A tryptophan set in a loop between an aspartate and a glutamate is the most distinctive residue of this site on a bacterial Roadblock/LAMTOR2 domain-containing protein. Nearby lie more acidic side chains and a phenylalanine, valine, tyrosine and methionine contributed by helices and strands. The binder is a nanobody, numbered sequentially along its chain rather than by an antibody scheme.

Target sequence: MPFKAILKTLVEKTRGATGAILLDWEGEAVADFSKISDIDLPAIGAHKDIILNRTRDALTRLKGENMSPNAFIGDGVKTIGISTELAKIALSTIKEGYYLVVTMEKNKPLGMAFFESKKAIKDIEREMG

Starting nanobody: QVQLQESGGGLVQAGGSLRLSCAASGTISTFNHMGWYRQAPGKERELVAGISKRGRRKYADSVKSRFTISRDNAKNTVYLQMNSLKPEDTAVYYCAARQHGPGFKKYWGQGTQVTVSS

The predicted pose of the binder on its target:
Amino acid sequence: MPFKAILKTLVEKTRGATGAILLDWEGEAVADFSKISDIDLPAIGAHKDIILNRTRDALTRLKGENMSPNAFIGDGVKTIGISTELAKIALSTIKEGYYLVVTMEKNKPLGMAFFESKKAIKDIEREMG
Amino acid sequence: QVQLQESGGGLVQAGGSLRLSCAASGTISTFNHMGWYRQAPGKERELVAGISKRGRRKYADSVKSRFTISRDNAKNTVYLQMNSLKPEDTAVYYCAARQHGPGFKKYWGQGTQVTVSS
């Protein structure tokens, strides 16, 4: 129950946020909170690994020709922002391989979602122990 | 309520192998994940390998391809096969489980020492 309260605070403090979900390794909800009943937060969670793996692949290629795969260490993805004509999504990684996703109205800045996500993650990680 | 007991640690030469076991007092399929953490002297405890309730496995980059996590639901036991061991793998290894459901509790074992000598 404490996780849902953390997610509620995150959504309420973030102007334009419509929902948030804490996800496990298989994309299933540990907790969620939504202002809008029509948001399919579990469907967003199901695609998170594809997004993260493609981002890591791209970073490996950008680090380029002077690096072996073994030299590309420590540059894990921390956040991903997605902006569309319909909505915005802020995805953040958490310890133990869990994820936080915040959904946003299209006309609001993602920066506040990431700022408030960092605060929520500290609380989430404290509750995780 | 849930107790985790590690075994299989010890002293091994570099290049060698060890198999760690973690026996649980409860049904392991009820956890969001179970896994192995390690803590070297002066360092923070880090996730080494994990296995989810549906069998998805994750590994730290430093142990990828050398370590394999598996489970045996009939014995309520999770295993870590550690191959091609390096001195950097020296640490206390802890079994941990994250409970599915209310409370989202994390359970820890007592730890087992793994020492890899040159």

All structures and binding effects described here are inferred by computation, not observed in experiments. Each step makes substitutions in the running best, which is initially the starting nanobody.

## Step 1: N32D, R98D and F104T

The binder bearing N32D in CDR1 and R98D and F104T in CDR3 is predicted to engage the target less tightly than the running best does. Neither design settles into a reliable pose, so contacts cannot explain the difference. Adding negative charge may be unhelpful near an acidic site, but the substitutions are not tested separately.

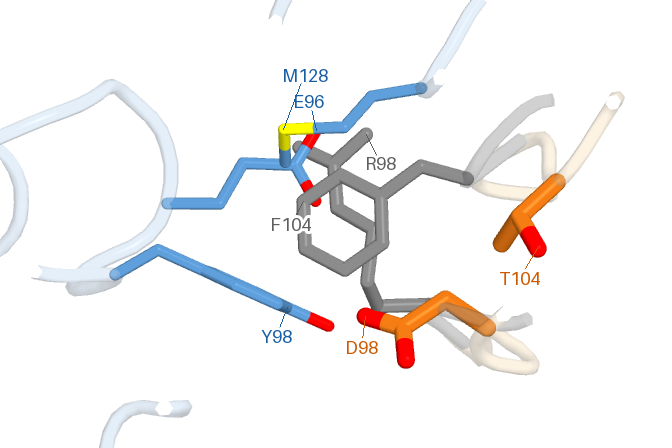
F104T and R98D near target Glu96, Tyr98 and Met128, with the old binder laid onto the new pose; in the close-ups, old side chains are gray, new ones orange and target residues blue. These views use one predicted model apiece and draw its polar contacts as dashes; the description keeps to bonds found in a majority of the models.

## Step 2: H100Y

The H100Y variant's predicted binding parallels that of the running best. This exchanges one polar ring in CDR3 for a larger one, but the placement of the binder remains uncertain. The starting design stays.

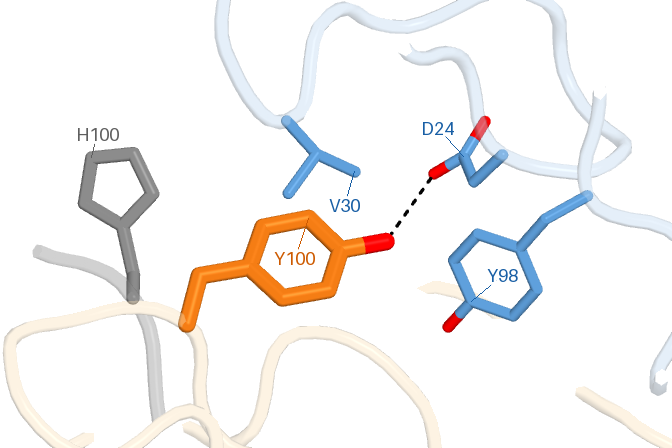
H100Y with target Asp24, Val30 and Tyr98.

## Step 3: R57T and K58I

The variant with R57T and K58I in CDR2 is predicted to bind the target better, and a credible pose now emerges. Binder Ile58 packs against target Trp25, while Thr57 only grazes it. A branched hydrocarbon plausibly suits the indole ring better than a charged lysine does, although the gain belongs to the pair. Both substitutions are carried forward.

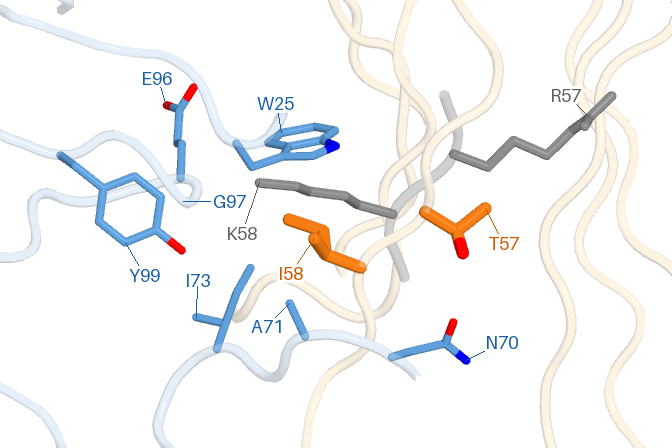
K58I and R57T with target residues including Trp25, Ile73 and Glu96.

## Step 4: F104G

F104G appears detrimental to predicted binding. In the running best, this CDR3 phenylalanine rests against target Phe3, Tyr98 and Met128, and with glycine the pose becomes uncertain. Removing the ring probably leaves that hydrophobic patch uncovered and may also loosen the loop. Phe104 stays.

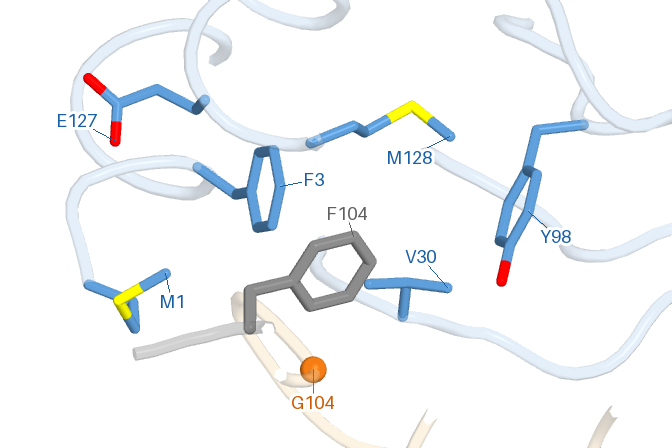
F104G with target residues including Phe3, Tyr98 and Met128.

## Step 5: S52I and T57S

For S52I with T57S, both in CDR2, the prediction is a large loss of affinity. Binder Ser52 lies against target Trp25 and Glu26 and hydrogen-bonds to the glutamate, whereas Thr57 makes only a glancing contact with Trp25. The variant has no dependable pose. Ser52 has more to lose, making it the likelier cause, but this pair alone cannot establish that.

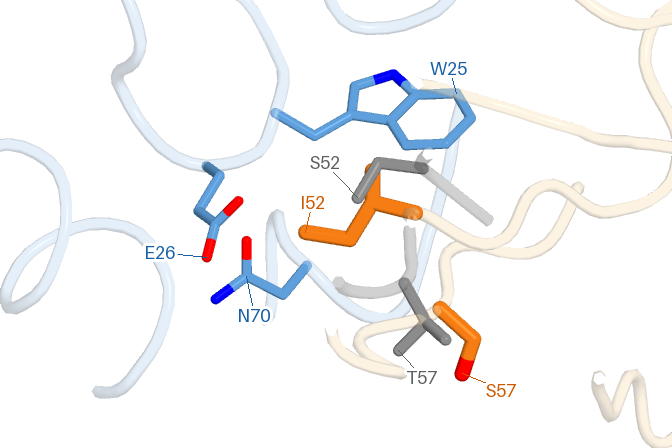
S52I and T57S with target Trp25, Glu26 and Asn70.

## Step 6: S52L and Y59N

What S52L and Y59N do to modelled binding is weaken it greatly. Leucine cannot supply the hydrogen bond that binder Ser52 gives target Glu26, and binder Tyr59, also in CDR2, only brushes target Asn70 to begin with. The pose again becomes unreliable, and suspicion again falls on replacing the serine.

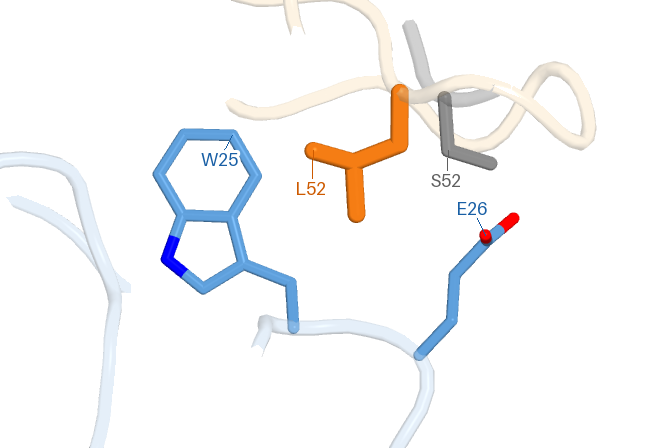
S52L with target Trp25 and Glu26.

## Step 7: T57H

The binder bearing T57H is predicted to engage the target about as tightly as the running best does. The threonine's faint contact with target Trp25 gives way to a histidine with no consistent partner, and binder Arg56 stops packing on that tryptophan. Position 57 seems peripheral, and Thr57 is retained.

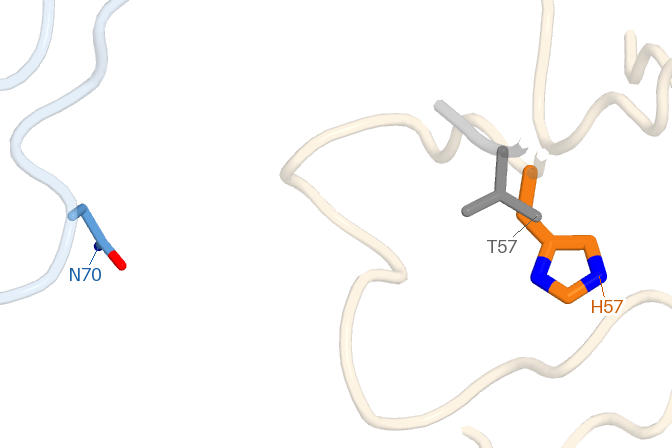
T57H with target Asn70.

## Step 8: S52I

The S52I variant's predicted binding falls far short of the running best. With nothing else changed, replacing binder Ser52 is enough to lose the well-defined pose, so S52I could account for step 5 by itself. Isoleucine lacks the hydroxyl that bonds to target Glu26, and its extra bulk probably crowds the space beside Trp25.

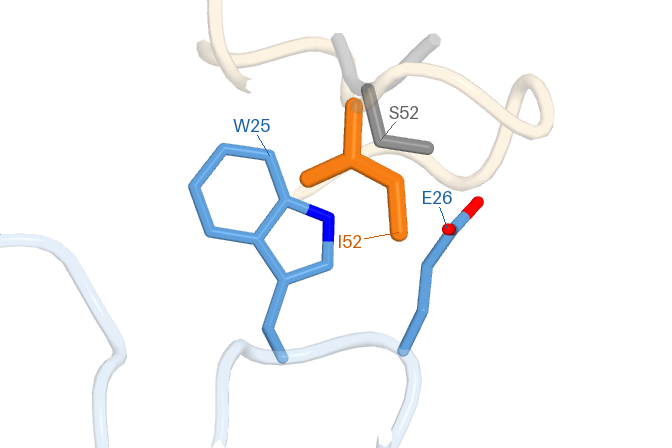
S52I laid onto the earlier design's pose, with target Trp25 and Glu26.

## Step 9: S52R, G55S and R98M

The variant with S52R, G55S and R98M is predicted to bind the target far worse, and it cannot be placed reliably. Besides the Ser52 hydrogen bond, it gives up binder Arg98, which forms a salt bridge with target Glu96 and a hydrogen bond to the Met128 backbone. Binder Gly55 only skims target Glu26. Arginine at 52 might seem a good partner for that glutamate, but it may simply be too large; the accompanying substitutions leave this unproven.

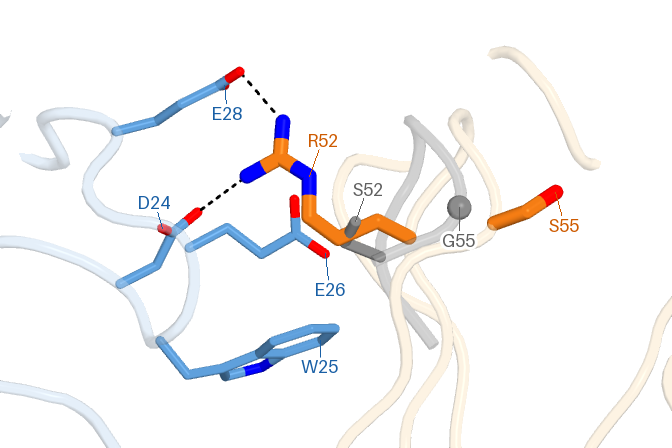
S52R and G55S with target Asp24, Trp25, Glu26 and Glu28.

## Step 10: R54Y and F104A

R54Y with F104A appears severely detrimental to predicted binding, leaving no trustworthy pose. Binder Arg54 in CDR2 lies against target Glu26 and Glu28 and forms a salt bridge with the latter, which neutral tyrosine cannot do. Alanine, meanwhile, is probably too small to cover the hydrophobic patch under binder Phe104. The drop exceeds that of F104G, hinting that Arg54 matters too, though it is never changed alone.

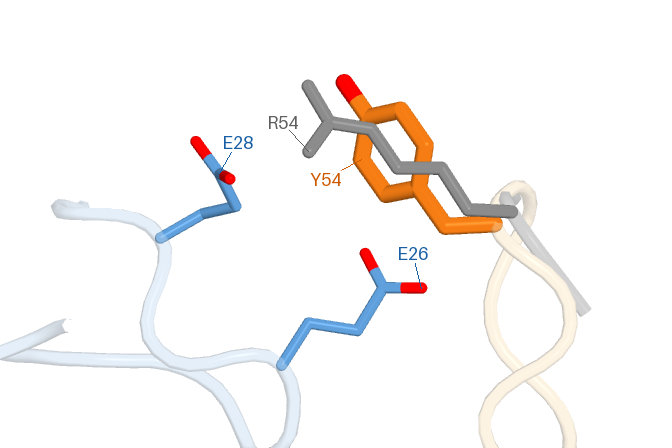
R54Y laid onto the earlier design's pose, with target Glu26 and Glu28.

## Step 11: S52L and I58V

For S52L with I58V, the expected outcome is a large loss of affinity. Valine shortens the binder side chain that packs on target Trp25, and leucine removes the hydroxyl that bonds to Glu26. No convincing pose remains. Every variant replacing binder Ser52 with something larger has now fared far worse, which suggests a need for a small polar side chain there.

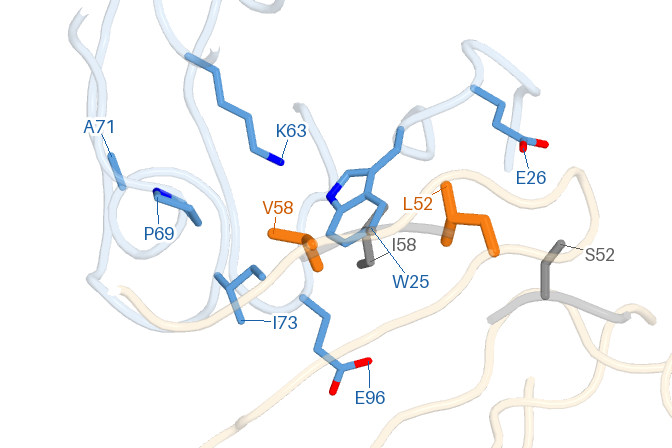
I58V and S52L with target residues including Trp25, Glu26 and Ile73.

## Step 12: R56H, H100D and P102L

What R56H, H100D and P102L do to predicted binding is weaken it. Binder Arg56 in CDR2 hydrogen-bonds with target Trp25, packs on Trp25 and Glu26, and forms a salt bridge with Asp49. In CDR3, His100 packs on target Asp24 and Tyr98 and hydrogen-bonds to the tyrosine, while Pro102 has no lasting contact. The variant's pose is uncertain. An aspartate beside target Asp24 could be repelled, but its share of the loss is unknown.

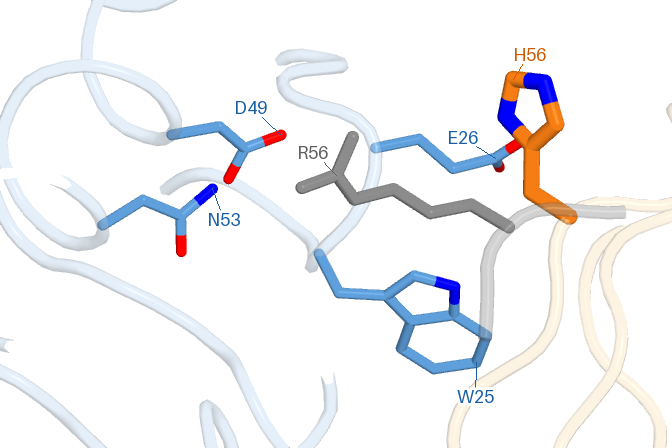
R56H with target Trp25, Glu26, Asp49 and Asn53.

## Step 13: G55L, R56L and P102R

The binder bearing G55L, R56L and P102R is predicted to hold the target about as tightly as the running best does. Leu56 loses the salt bridge to target Asp49 but keeps the backbone hydrogen bond to Trp25 and the packing on Trp25 and Glu26. Leu55 and Arg102 find no steady partners. Elsewhere, binder Leu47 gains packing on target Glu96, and binder Arg54 loses its packing on Glu28. The charge at 56 therefore seems dispensable. None of these substitutions is kept.

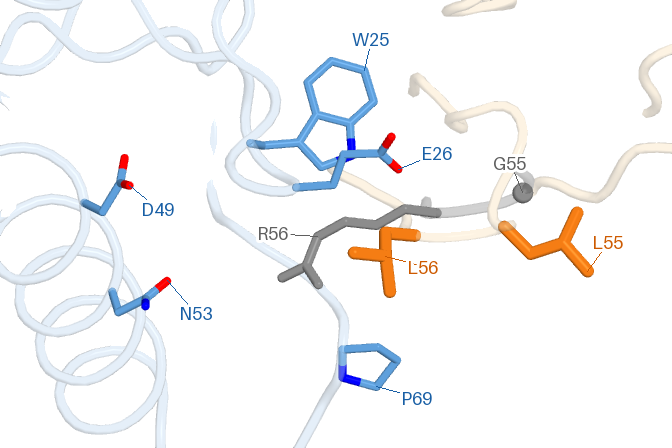
R56L and G55L with target residues including Trp25, Glu26 and Asp49.

## Step 14: K106R

The K106R variant's predicted binding outperforms the running best. Lysine at this CDR3 position already packs on target Glu96 and forms a salt bridge with it. Arginine keeps the bridge and adds hydrogen bonds to the backbone of target Met128 and Gly129, probably because its broad guanidinium group can serve several acceptors at once.

Framework residues also join in, with binder Tyr37 hydrogen-bonding to Glu96 and Leu47 packing against it. Binder His100 gains contact with target Val30, while binder Arg54 stops packing on Glu28. K106R is carried forward.

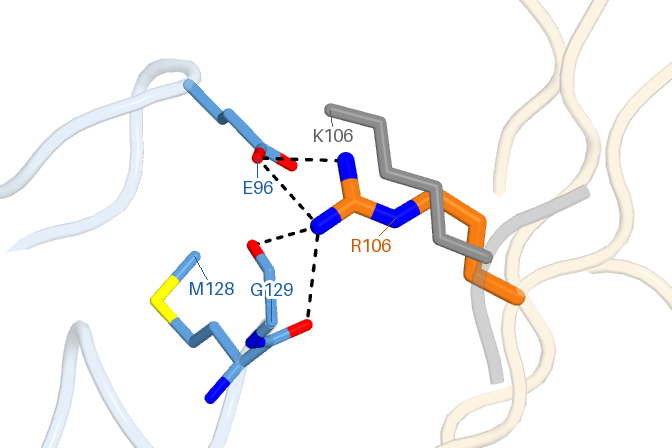
K106R with target Glu96, Met128 and Gly129.

## Step 15: H33N

The H33N variant is predicted to bind the target worse. Binder His33 in CDR1 packs against target Asp24, Trp25 and Tyr98 and hydrogen-bonds to Asp24 and Tyr98. Asparagine retains only the Trp25 packing and the Tyr98 hydrogen bond, and binder Arg106 loses its bond to the target Met128 backbone. The histidine ring may fill this space better than a smaller amide, and it stays.

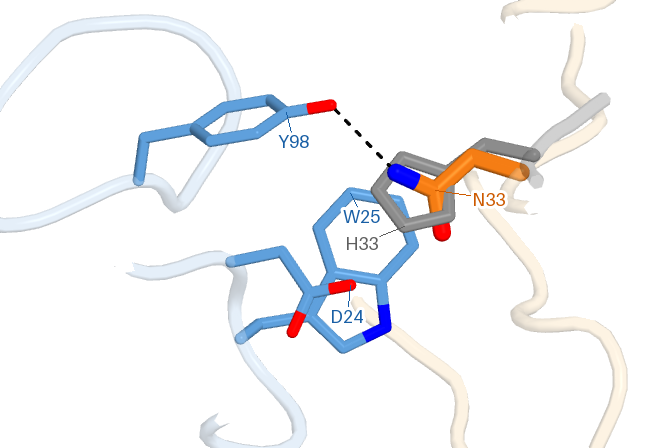
H33N with target Asp24, Trp25 and Tyr98.

## Step 16: R56S and R98T

R56S with R98T appears beneficial to predicted binding. Binder Ser56 still packs on target Glu26 and now uses its side chain to hydrogen-bond with Trp25, where the arginine used its backbone. Thr98 gives up the arginine's links to target Glu96 and Met128, while binder Pro102 gains a backbone-to-backbone hydrogen bond with target Phe3.

Binder His33 also loses its Asp24 contacts and its packing on Tyr98, so those losses alone may not explain step 15. The contacts do not clearly account for the gain here; perhaps Arg98 is redundant once Arg106 serves the same region. Both substitutions are carried forward.

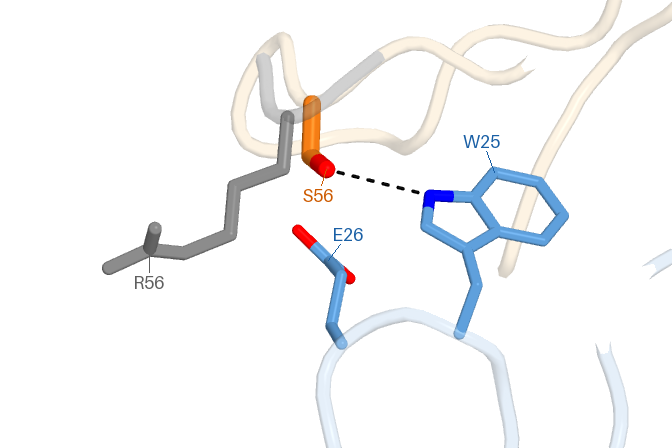
R56S with target Trp25 and Glu26.

## Step 17: P102L

For P102L, the prediction is essentially no change in affinity. The backbone hydrogen bond from binder Pro102 to target Phe3 disappears, and leucine makes no persistent contact in its place. That bond seems to contribute little, and proline is retained.

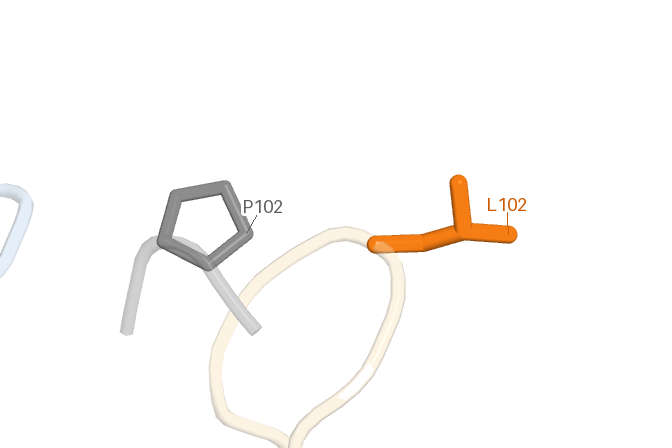
P102L, with the old binder laid onto the new pose and no target residue close enough to draw.

## Step 18: I58Y, H100Y and G101S

What I58Y, H100Y and G101S do to modelled binding is strengthen it, and the pose shifts. Binder Tyr58 keeps the packing on target Trp25 but trades Phe72 and Ile73 for Glu96 and Gly97. Binder Tyr100 still packs on target Asp24 and Val30, adds Glu28, and hydrogen-bonds to Asp24 in place of Tyr98. Ser101 loses the glycine's light touch on target Phe3 and Val30.

Elsewhere, binder Asn32 gains a hydrogen bond to target Glu28, and Ser56 gains a backbone bond to Trp25. Binder Phe104 moves from target Tyr98 to Val30, and Pro102 lets go of Phe3. Tyrosines plausibly suit this mixed surface by offering both a ring and a hydroxyl, but no single substitution can take the credit. H100Y made no difference in step 2, so any benefit from it may depend on its surroundings. All three are kept.

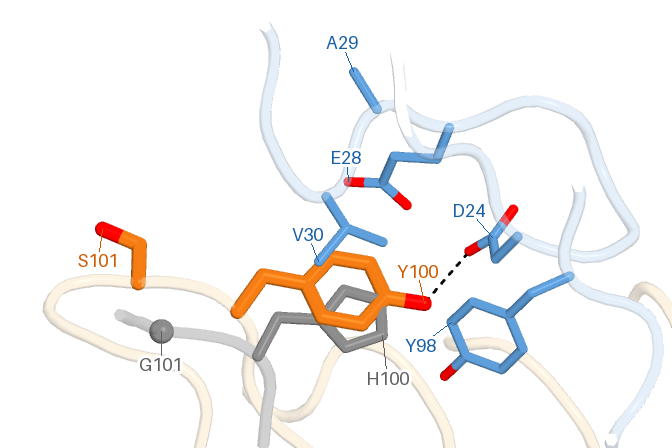
H100Y and G101S with target Asp24, Glu28, Ala29, Val30 and Tyr98.

## The resulting design

The step 18 design is the best overall, with a confidently modelled interface and far better predicted binding than the start. It carries R56S, R57T, K58Y, R98T, H100Y, G101S and K106R.

Final nanobody: QVQLQESGGGLVQAGGSLRLSCAASGTISTFNHMGWYRQAPGKERELVAGISKRGSTYYADSVKSRFTISRDNAKNTVYLQMNSLKPEDTAVYYCAATQYSPGFKRYWGQGTQVTVSS

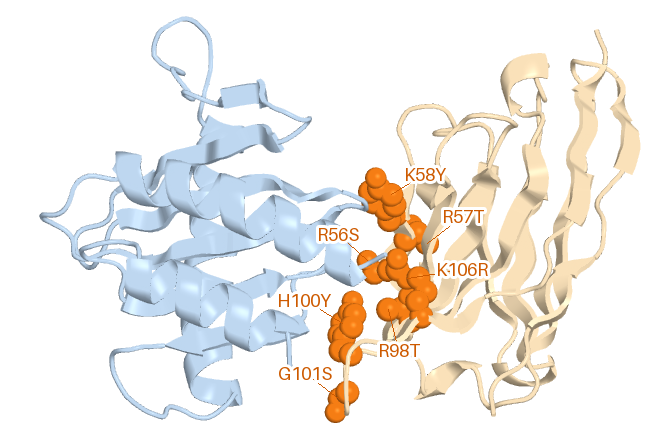
The whole final complex, with the target pale blue, the binder pale orange and side chains that differ from the start as orange spheres.

## What this target wants from a binder

The predictions favor surrounding target Trp25 with a histidine at binder position 33, a serine at 56 and a packing side chain at 58, tyrosine in the best design. The neighboring acidic residues are met by hydrogen-bond donors and positive charge: binder Ser52 for target Glu26, Arg54 for Glu26 and Glu28, Asn32 for Glu28, and Tyr100 for Asp24.

They also favor a large hydrophobic ring at binder 104, covering target Phe3, Val30 and Met128. At binder 106, arginine is preferred to lysine, pairing with target Glu96 and reaching the Met128 backbone, while framework Tyr37 and Leu47 support the same glutamate. Binder positions 57 and 102 tolerate the single substitutions tried in the settled pose, and arginine is not required at 56 or 98.

Above all, the predictions argue against a bulky side chain at binder 52, followed by shrinking Phe104 or His33. More tentatively, since these changes come only in combinations, they discourage removing the charge at 54 or bringing aspartates toward this already acidic surface.